Client: My target is an anti-sigma factor antagonist from Bacillota: MSLEVSKKYQEEQNVWIIKPVGEVDIYTSEEFKTLLVQSIEEKKSDLIVDGENLDYIDSTGLGVLISALKKAKEYEKSISIINIKPSIKKLFELTSLNKVFTIKE

My starting nanobody is: DVQLVESGGGLVQPGGSLRLSCAASGRISDDYTMGWFRQAPGKEREFIGAIILAVDNTYYALSEKGRFTISRDNSKNTLYLQMNSLRPEDTAVYYCAASTDILIPSPERVDYWGQGTLVTVSS

Here is the predicted structure of the unmutated complex.
Amino acid sequence: MSLEVSKKYQEEQNVWIIKPVGEVDIYTSEEFKTLLVQSIEEKKSDLIVDGENLDYIDSTGLGVLISALKKAKEYEKSISIINIKPSIKKLFELTSLNKVFTIKE
Amino acid sequence: DVQLVESGGGLVQPGGSLRLSCAASGRISDDYTMGWFRQAPGKEREFIGAIILAVDNTYYALSEKGRFTISRDNSKNTLYLQMNSLRPEDTAVYYCAASTDILIPSPERVDYWGQGTLVTVSS
């Protein structure tokens, strides 16, 4: 289980673009959570998670995204999820989190 | 050290409605997902639905959509299950559940259970 994350801040939109590569699970989730929360706190920004290279995420990983969303809401910001596999999109649908996050394919 | 106490069960006629309550005490926090399960005689414990407390987001088992609604009263740490258009096959012991896992349709993911409240749907 491995995870690498690249991030880029877009000043014009005040948004972080976060690109996880690999898997978000119980072994990688705490590191991912810290990165997301700190990035939001640093810029008090919206956040886009680009899942183009996200191979896997489980319920622990969804919990990380929820924690990040709570932080973003403290600054009246939001989180969008893009380019995720159908299997990952299904996980958002099963928990109805597609009502909470903006999901784009 | 989360404790869950269900109430509101009883006898109801087919087509009727009933609202179950689950009082949560102890160290319940926004980190929890709470939900409802039921167990009919001779059957396995069946997931009904859940609410992810951190975002106030509800989700349901596919089979129960439309008749059952989960809500809560944050000021009283109380979870509700509103059951409408009840049928005899809804007869079961209904259980409140709490877990730090947001995906709880499997009973194995539940950290805390209530004692259950019996709902009987019969003429």

How does it sit?

Consultant: Every structure and change in binding here is computed, not measured. Numbering runs sequentially along each chain, without an antibody scheme.

The nanobody covers a mostly helical patch. In CDR2, Ile52 rests against target Leu97, Ala54 against target Lys70, Val55 against target Val100 and Tyr59 against target Thr95. Binder Asn57 hydrogen-bonds to the target backbone at Thr95 and Ser96. In CDR3, Asp101 hydrogen-bonds to target Ser59, and Ile102 meets target Leu62 and Ile66.

Client: Is binding enhanced by the nanobody replacements N57S/Y59L/L103Y?

Consultant: No, predicted binding is greatly diminished. No reliable pose emerges. Serine may be too short for Asn57's hydrogen bonds, and leucine lacks the ring covering target Thr95, but the three effects cannot be separated.

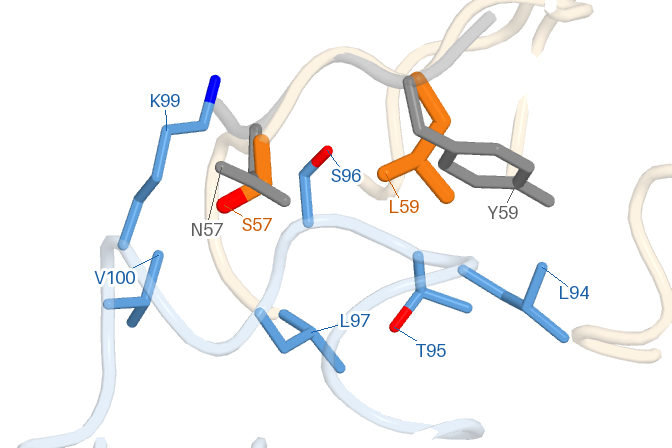
N57S/Y59L, overlaid on the earlier pose near target Thr95 and Ser96, with old side chains gray, new ones orange and target residues blue. Dashes in these pictures mark polar contacts in a single prediction; the text goes by what most predictions agree on, which may be fewer bonds.

Client: Does L103F hurt binding?

Consultant: No, it is predicted to help, and this becomes the working design. Leu103 only grazes the target, whereas phenylalanine settles against target Leu91, Leu94 and Thr95. The larger ring probably fills this greasy patch better.

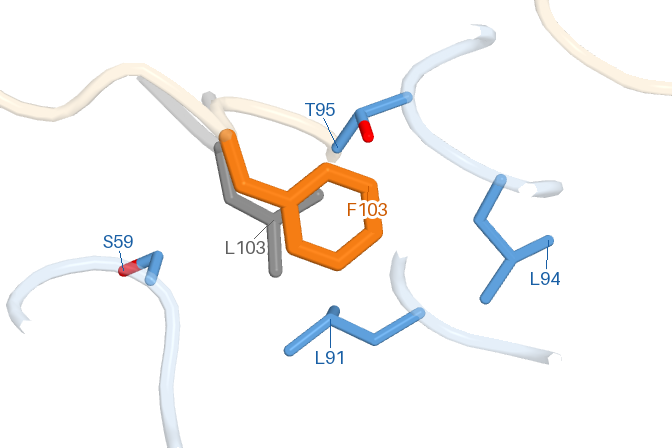
L103F beside target Leu91, Leu94 and Thr95.

Client: Is I52K/Y59K/F103Y worth synthesizing for tighter binding?

Consultant: No, it is expected to bind far worse, with no dependable pose. The lysines bring charge where the binder meets target Leu97 and Thr95, and tyrosine adds a hydroxyl near target leucines. Burying any of these could be costly.

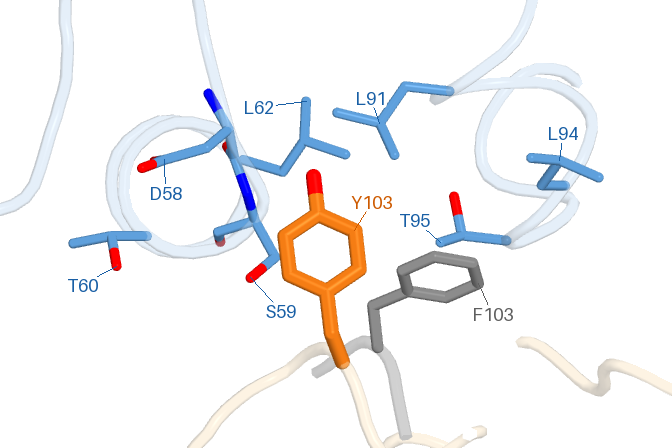
F103Y, overlaid on the earlier pose near target Leu91, Leu94 and Thr95.

Client: Any binding benefit from I52M/N57H?

Consultant: None, it's a large predicted liability. Met52 adds target Ile66 and Thr95 to its contacts, and His57 keeps the backbone hydrogen bonds while reaching target Leu97. However, binder Ile102 loses target Ile66. Methionine may crowd it, though the contacts don't clearly explain so large a drop.

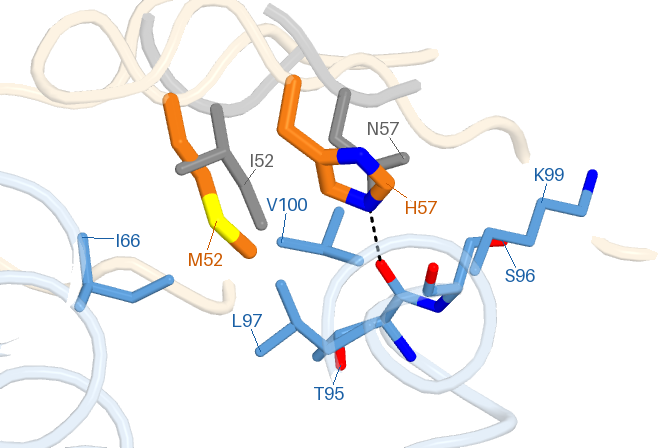
I52M/N57H among target Ile66, Thr95, Ser96 and Leu97.

Client: Should I52T/I102M keep, gain or lose binding?

Consultant: It is expected to lose a great deal, and its placement is uncertain. The two isoleucines cover target Leu97, Leu62 and Ile66. Smaller, polar threonine and flexible methionine may match that surface poorly.

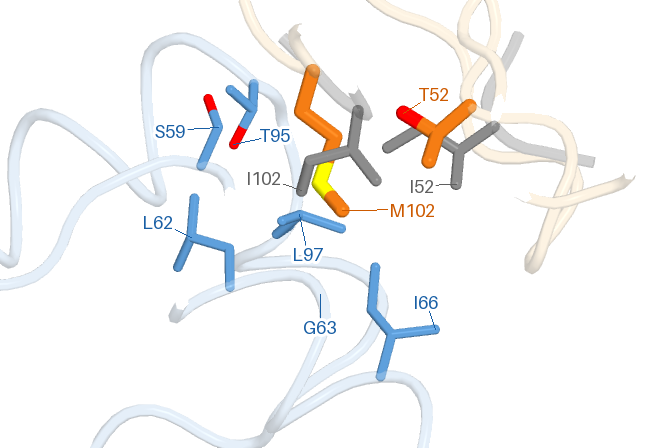
I52T/I102M near target Leu62, Ile66 and Leu97.

Client: True or false: N57H/P105F strengthens binding.

Consultant: True, predicted binding improves, and both join the working design. His57 retains asparagine's backbone hydrogen bonds and adds target Leu97. Phe105 brushes target Thr95, where proline has no steady contact. Binder Val55 shifts from target Val100 to Ile66, Leu69 and Lys70, while binder Phe103 loses target Leu94.

Neither replacement earns sole credit, but histidine's presence here casts suspicion on I52M in the earlier pair.

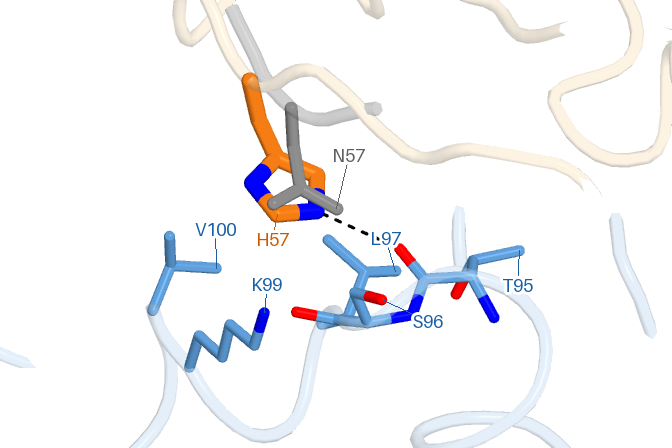
N57H beside target Thr95, Ser96, Leu97 and Val100.

Client: Is binding enhanced by I102V?

Consultant: No, modelled binding is diminished. Valine, one carbon smaller, meets target Ser59 instead of Leu62 and Ile66, and binder Arg109 loses a hydrogen bond to that serine. Binder Phe105 gains contact with target Leu94 and Thr95, apparently too little to compensate.

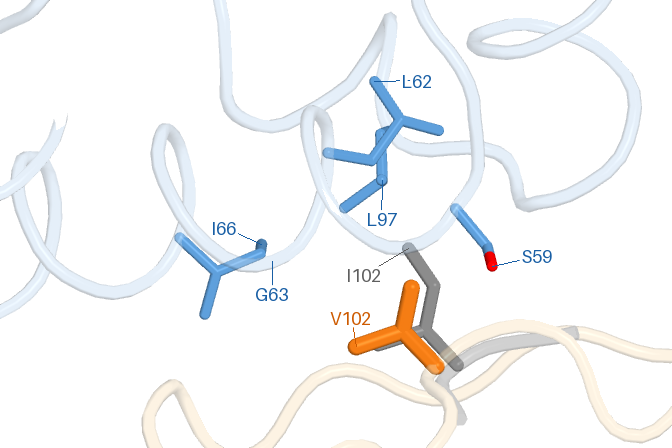
I102V near target Ser59, Leu62 and Ile66.

Client: Does I102D hurt binding?

Consultant: Yes, it is predicted to hurt severely, leaving no credible pose. A carboxylate against target Leu62 and Ile66 would shed water without finding a charged partner, which probably explains why it fares worse than valine.

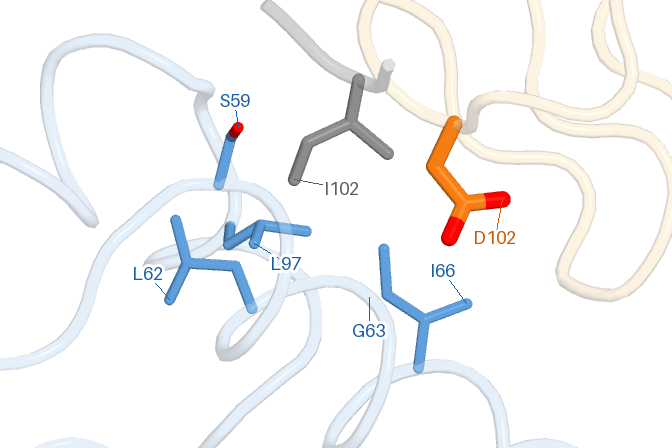
I102D near target Leu62, Gly63 and Ile66.

Client: Is S29N/I102V worth making?

Consultant: No, it is expected to bind worse. Binder position 29 has no lasting target contact with either side chain. Val102 again gives up target Leu62 and Ile66, so the CDR1 replacement offers no evident rescue.

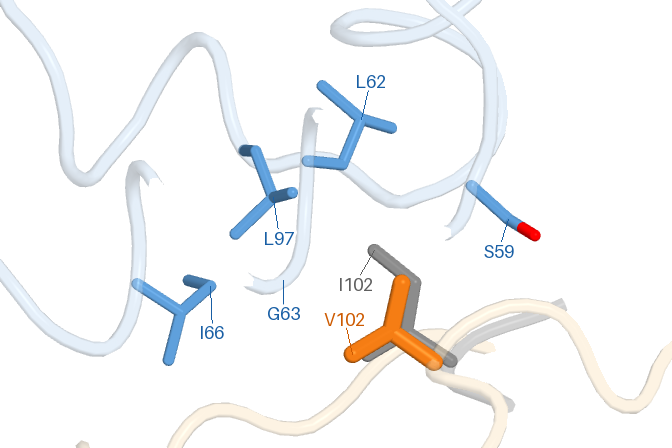
I102V with target Ser59, Leu62 and Ile66.

Client: Any benefit from M34L/V55I/S106D?

Consultant: Yes, a predicted benefit, and all three enter the working design. Ile55 touches the same target residues as valine: Ile66, Leu69 and Lys70. Its extra carbon may fill that space more snugly. Binder positions 34 and 106 make no steady target contact before or after, but could act indirectly, so this step's cause remains open.

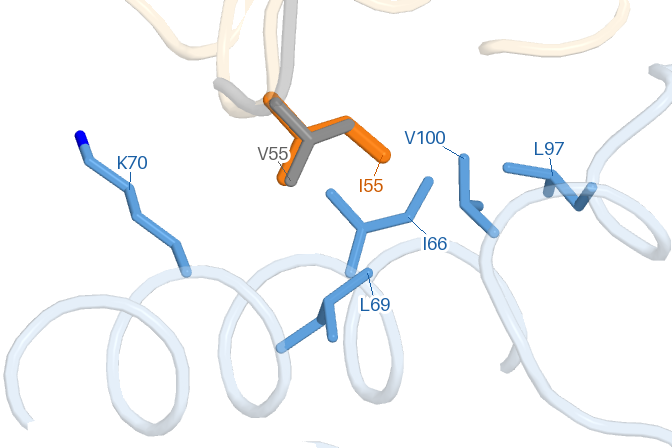
V55I beside target Ile66, Leu69 and Lys70.

Client: Would Y59H/R109L keep, gain or lose binding?

Consultant: It is predicted to lose binding. His59 still lies against target Thr95, but Leu109 cannot supply arginine's hydrogen bond to target Ser59. That loss, the smaller ring, or both could be responsible.

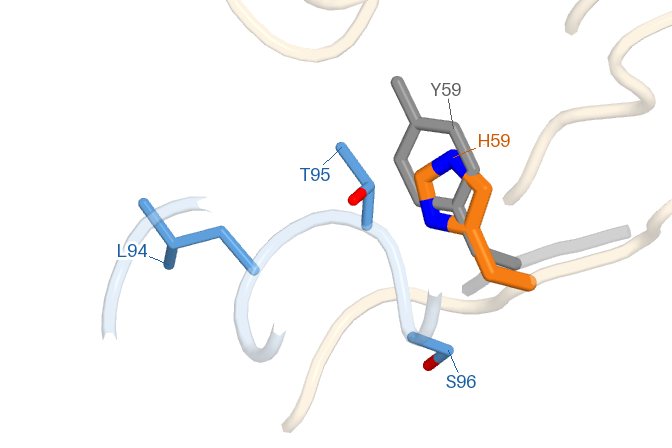
Y59H near target Leu94, Thr95 and Ser96.

Client: True or false: Y59A strengthens binding.

Consultant: False; computed binding gets much weaker. Alanine only skims target Thr95 and Ser96, and binder His57 loses target Leu97. This lone replacement suggests that tyrosine both covers the target and supports its neighbor in the loop.

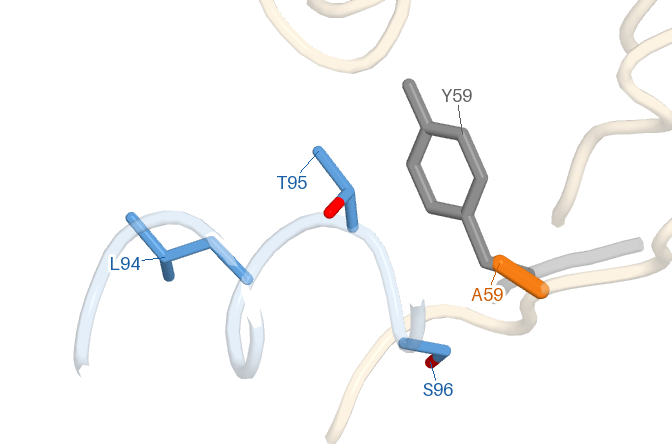
Y59A near target Leu94, Thr95 and Ser96.

Client: Does I55Y enhance binding?

Consultant: No, predicted binding falls sharply. Tyrosine gains a hydrogen bond to target Ser67 but leaves target Leu69. Despite some new contacts elsewhere, binder Asp30 loses its salt bridge to target Lys70, Ile52 loses target Ile66, and His57 loses target Val100. The bulky ring seems to push the interface out of register.

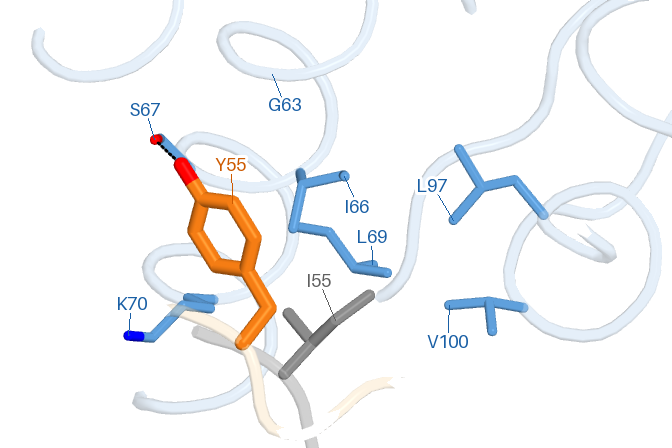
I55Y among target Ile66, Ser67, Leu69 and Lys70.

Client: Does H57Y hurt?

Consultant: Yes, it hurts modelled binding. Tyrosine keeps histidine's packing and the bond to target Ser96, but drops the one to the backbone of target Thr95. Asparagine and histidine both make the pair, suggesting that the placement of polar atoms matters here.

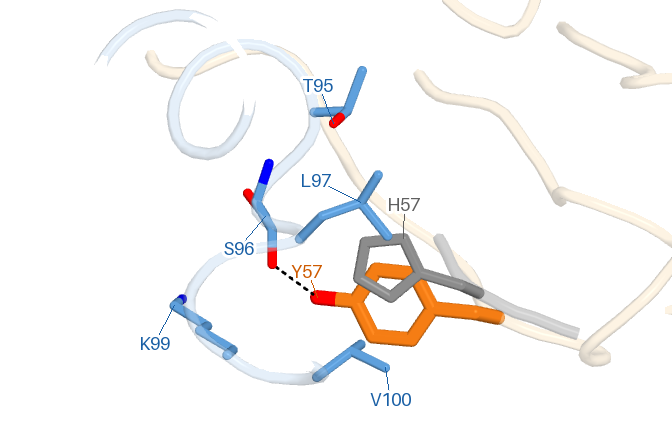
H57Y beside target Thr95, Ser96, Leu97 and Val100.

Client: Is F105V worth synthesizing?

Consultant: No, it is expected to bind far worse. In the working design, Phe105 now rests on target Leu94, which valine fails to reach. Binder Phe103 picks up that leucine but abandons target Ser59, Leu62 and Leu91. One ring may therefore hold the other in place.

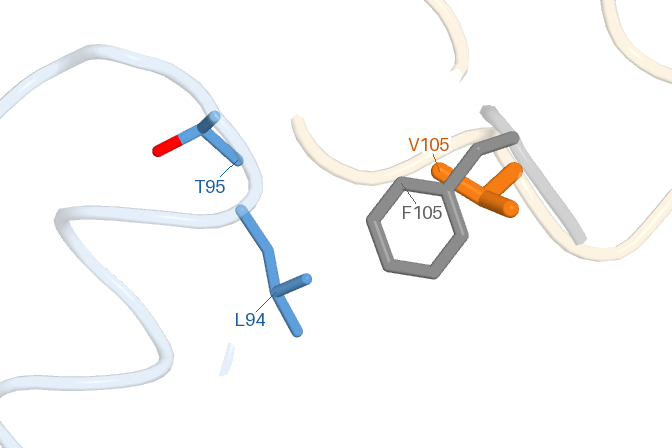
F105V near target Leu94 and Thr95.

Client: Any benefit from A54F/I102A/V110A?

Consultant: None, it's a major predicted liability, without a trustworthy pose. Alanine at binder position 102 probably cannot reach target Leu62 and Ile66, given that valine falls short. Phe54 might also crowd the helix, and Val110 has no steady target contact to lose. The step isolates none of them.

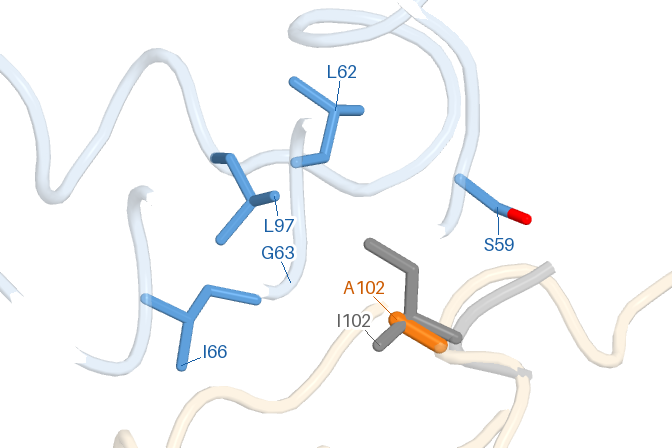
I102A, overlaid on the earlier pose near target Leu62 and Ile66.

Client: Should D30L/A54V/F103H keep, gain or lose binding?

Consultant: A loss is predicted. Leu30 forfeits the salt bridge to target Lys70, although Val54 meets that lysine more fully than alanine does. His103 keeps target Ser59 but loses target Leu62, Leu91 and Thr95. The missing charge and the more polar ring are both plausible causes.

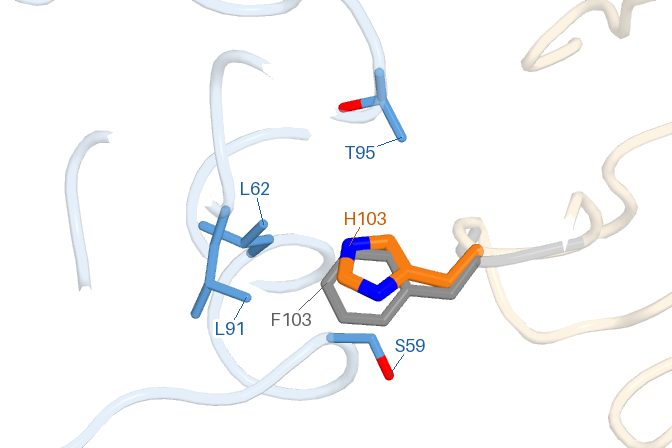
F103H among target Ser59, Leu62, Leu91 and Thr95.

Client: True or false: Y59L/D101Y strengthens binding.

Consultant: False; predicted binding is far weaker, and no pose is convincing. Leucine removes the ring over target Thr95, while bulky tyrosine replaces the aspartate that hydrogen-bonds to target Ser59. Either could unseat the binder.

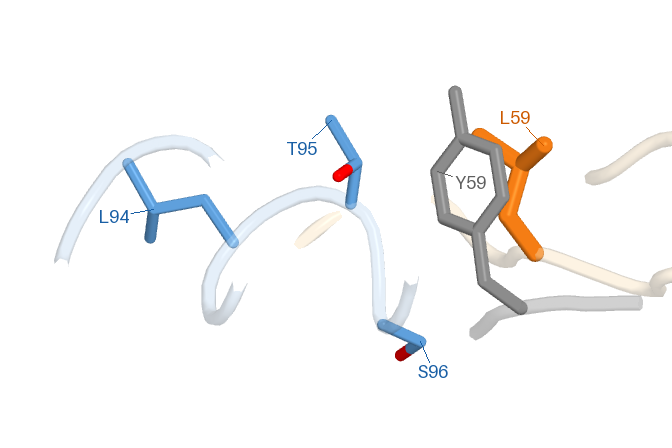
Y59L near target Leu94, Thr95 and Ser96.

Client: Which design is best overall?

Consultant: The one carrying M34L/V55I/N57H/L103F/P105F/S106D, predicted to bind far better than the start and with a confidently modelled interface: DVQLVESGGGLVQPGGSLRLSCAASGRISDDYTLGWFRQAPGKEREFIGAIILAIDHTYYALSEKGRFTISRDNSKNTLYLQMNSLRPEDTAVYYCAASTDIFIFDPERVDYWGQGTLVTVSS

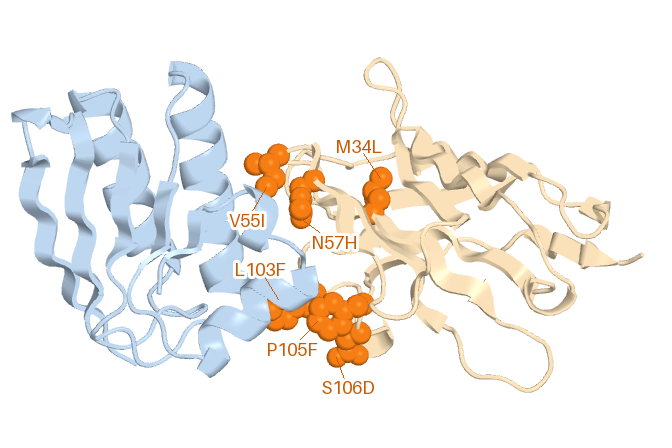
The whole final complex, target pale blue and binder pale orange, with side chains that differ from the start as orange spheres.

Client: What does this target want from a binder?

Consultant: The predictions favor closely fitted hydrophobic side chains, edged by polar contacts. In CDR3, that means Ile102 reaching target Leu62 and Ile66, Phe103 covering target Leu62, Leu91 and Thr95, and Phe105 on target Leu94. In CDR2, they favor branched aliphatic residues at 52 and 55 around target Ile66, Tyr59 over target Thr95, and His57 bonding to the target backbone at both Thr95 and Ser96.

They also favor keeping binder Asp30 for target Lys70, and binder Asp101 and Arg109 for target Ser59, though those are only replaced in combinations. They argue against charge in the hydrophobic center, smaller side chains at binder positions 59, 102 and 105, and tyrosine at 55 or 57.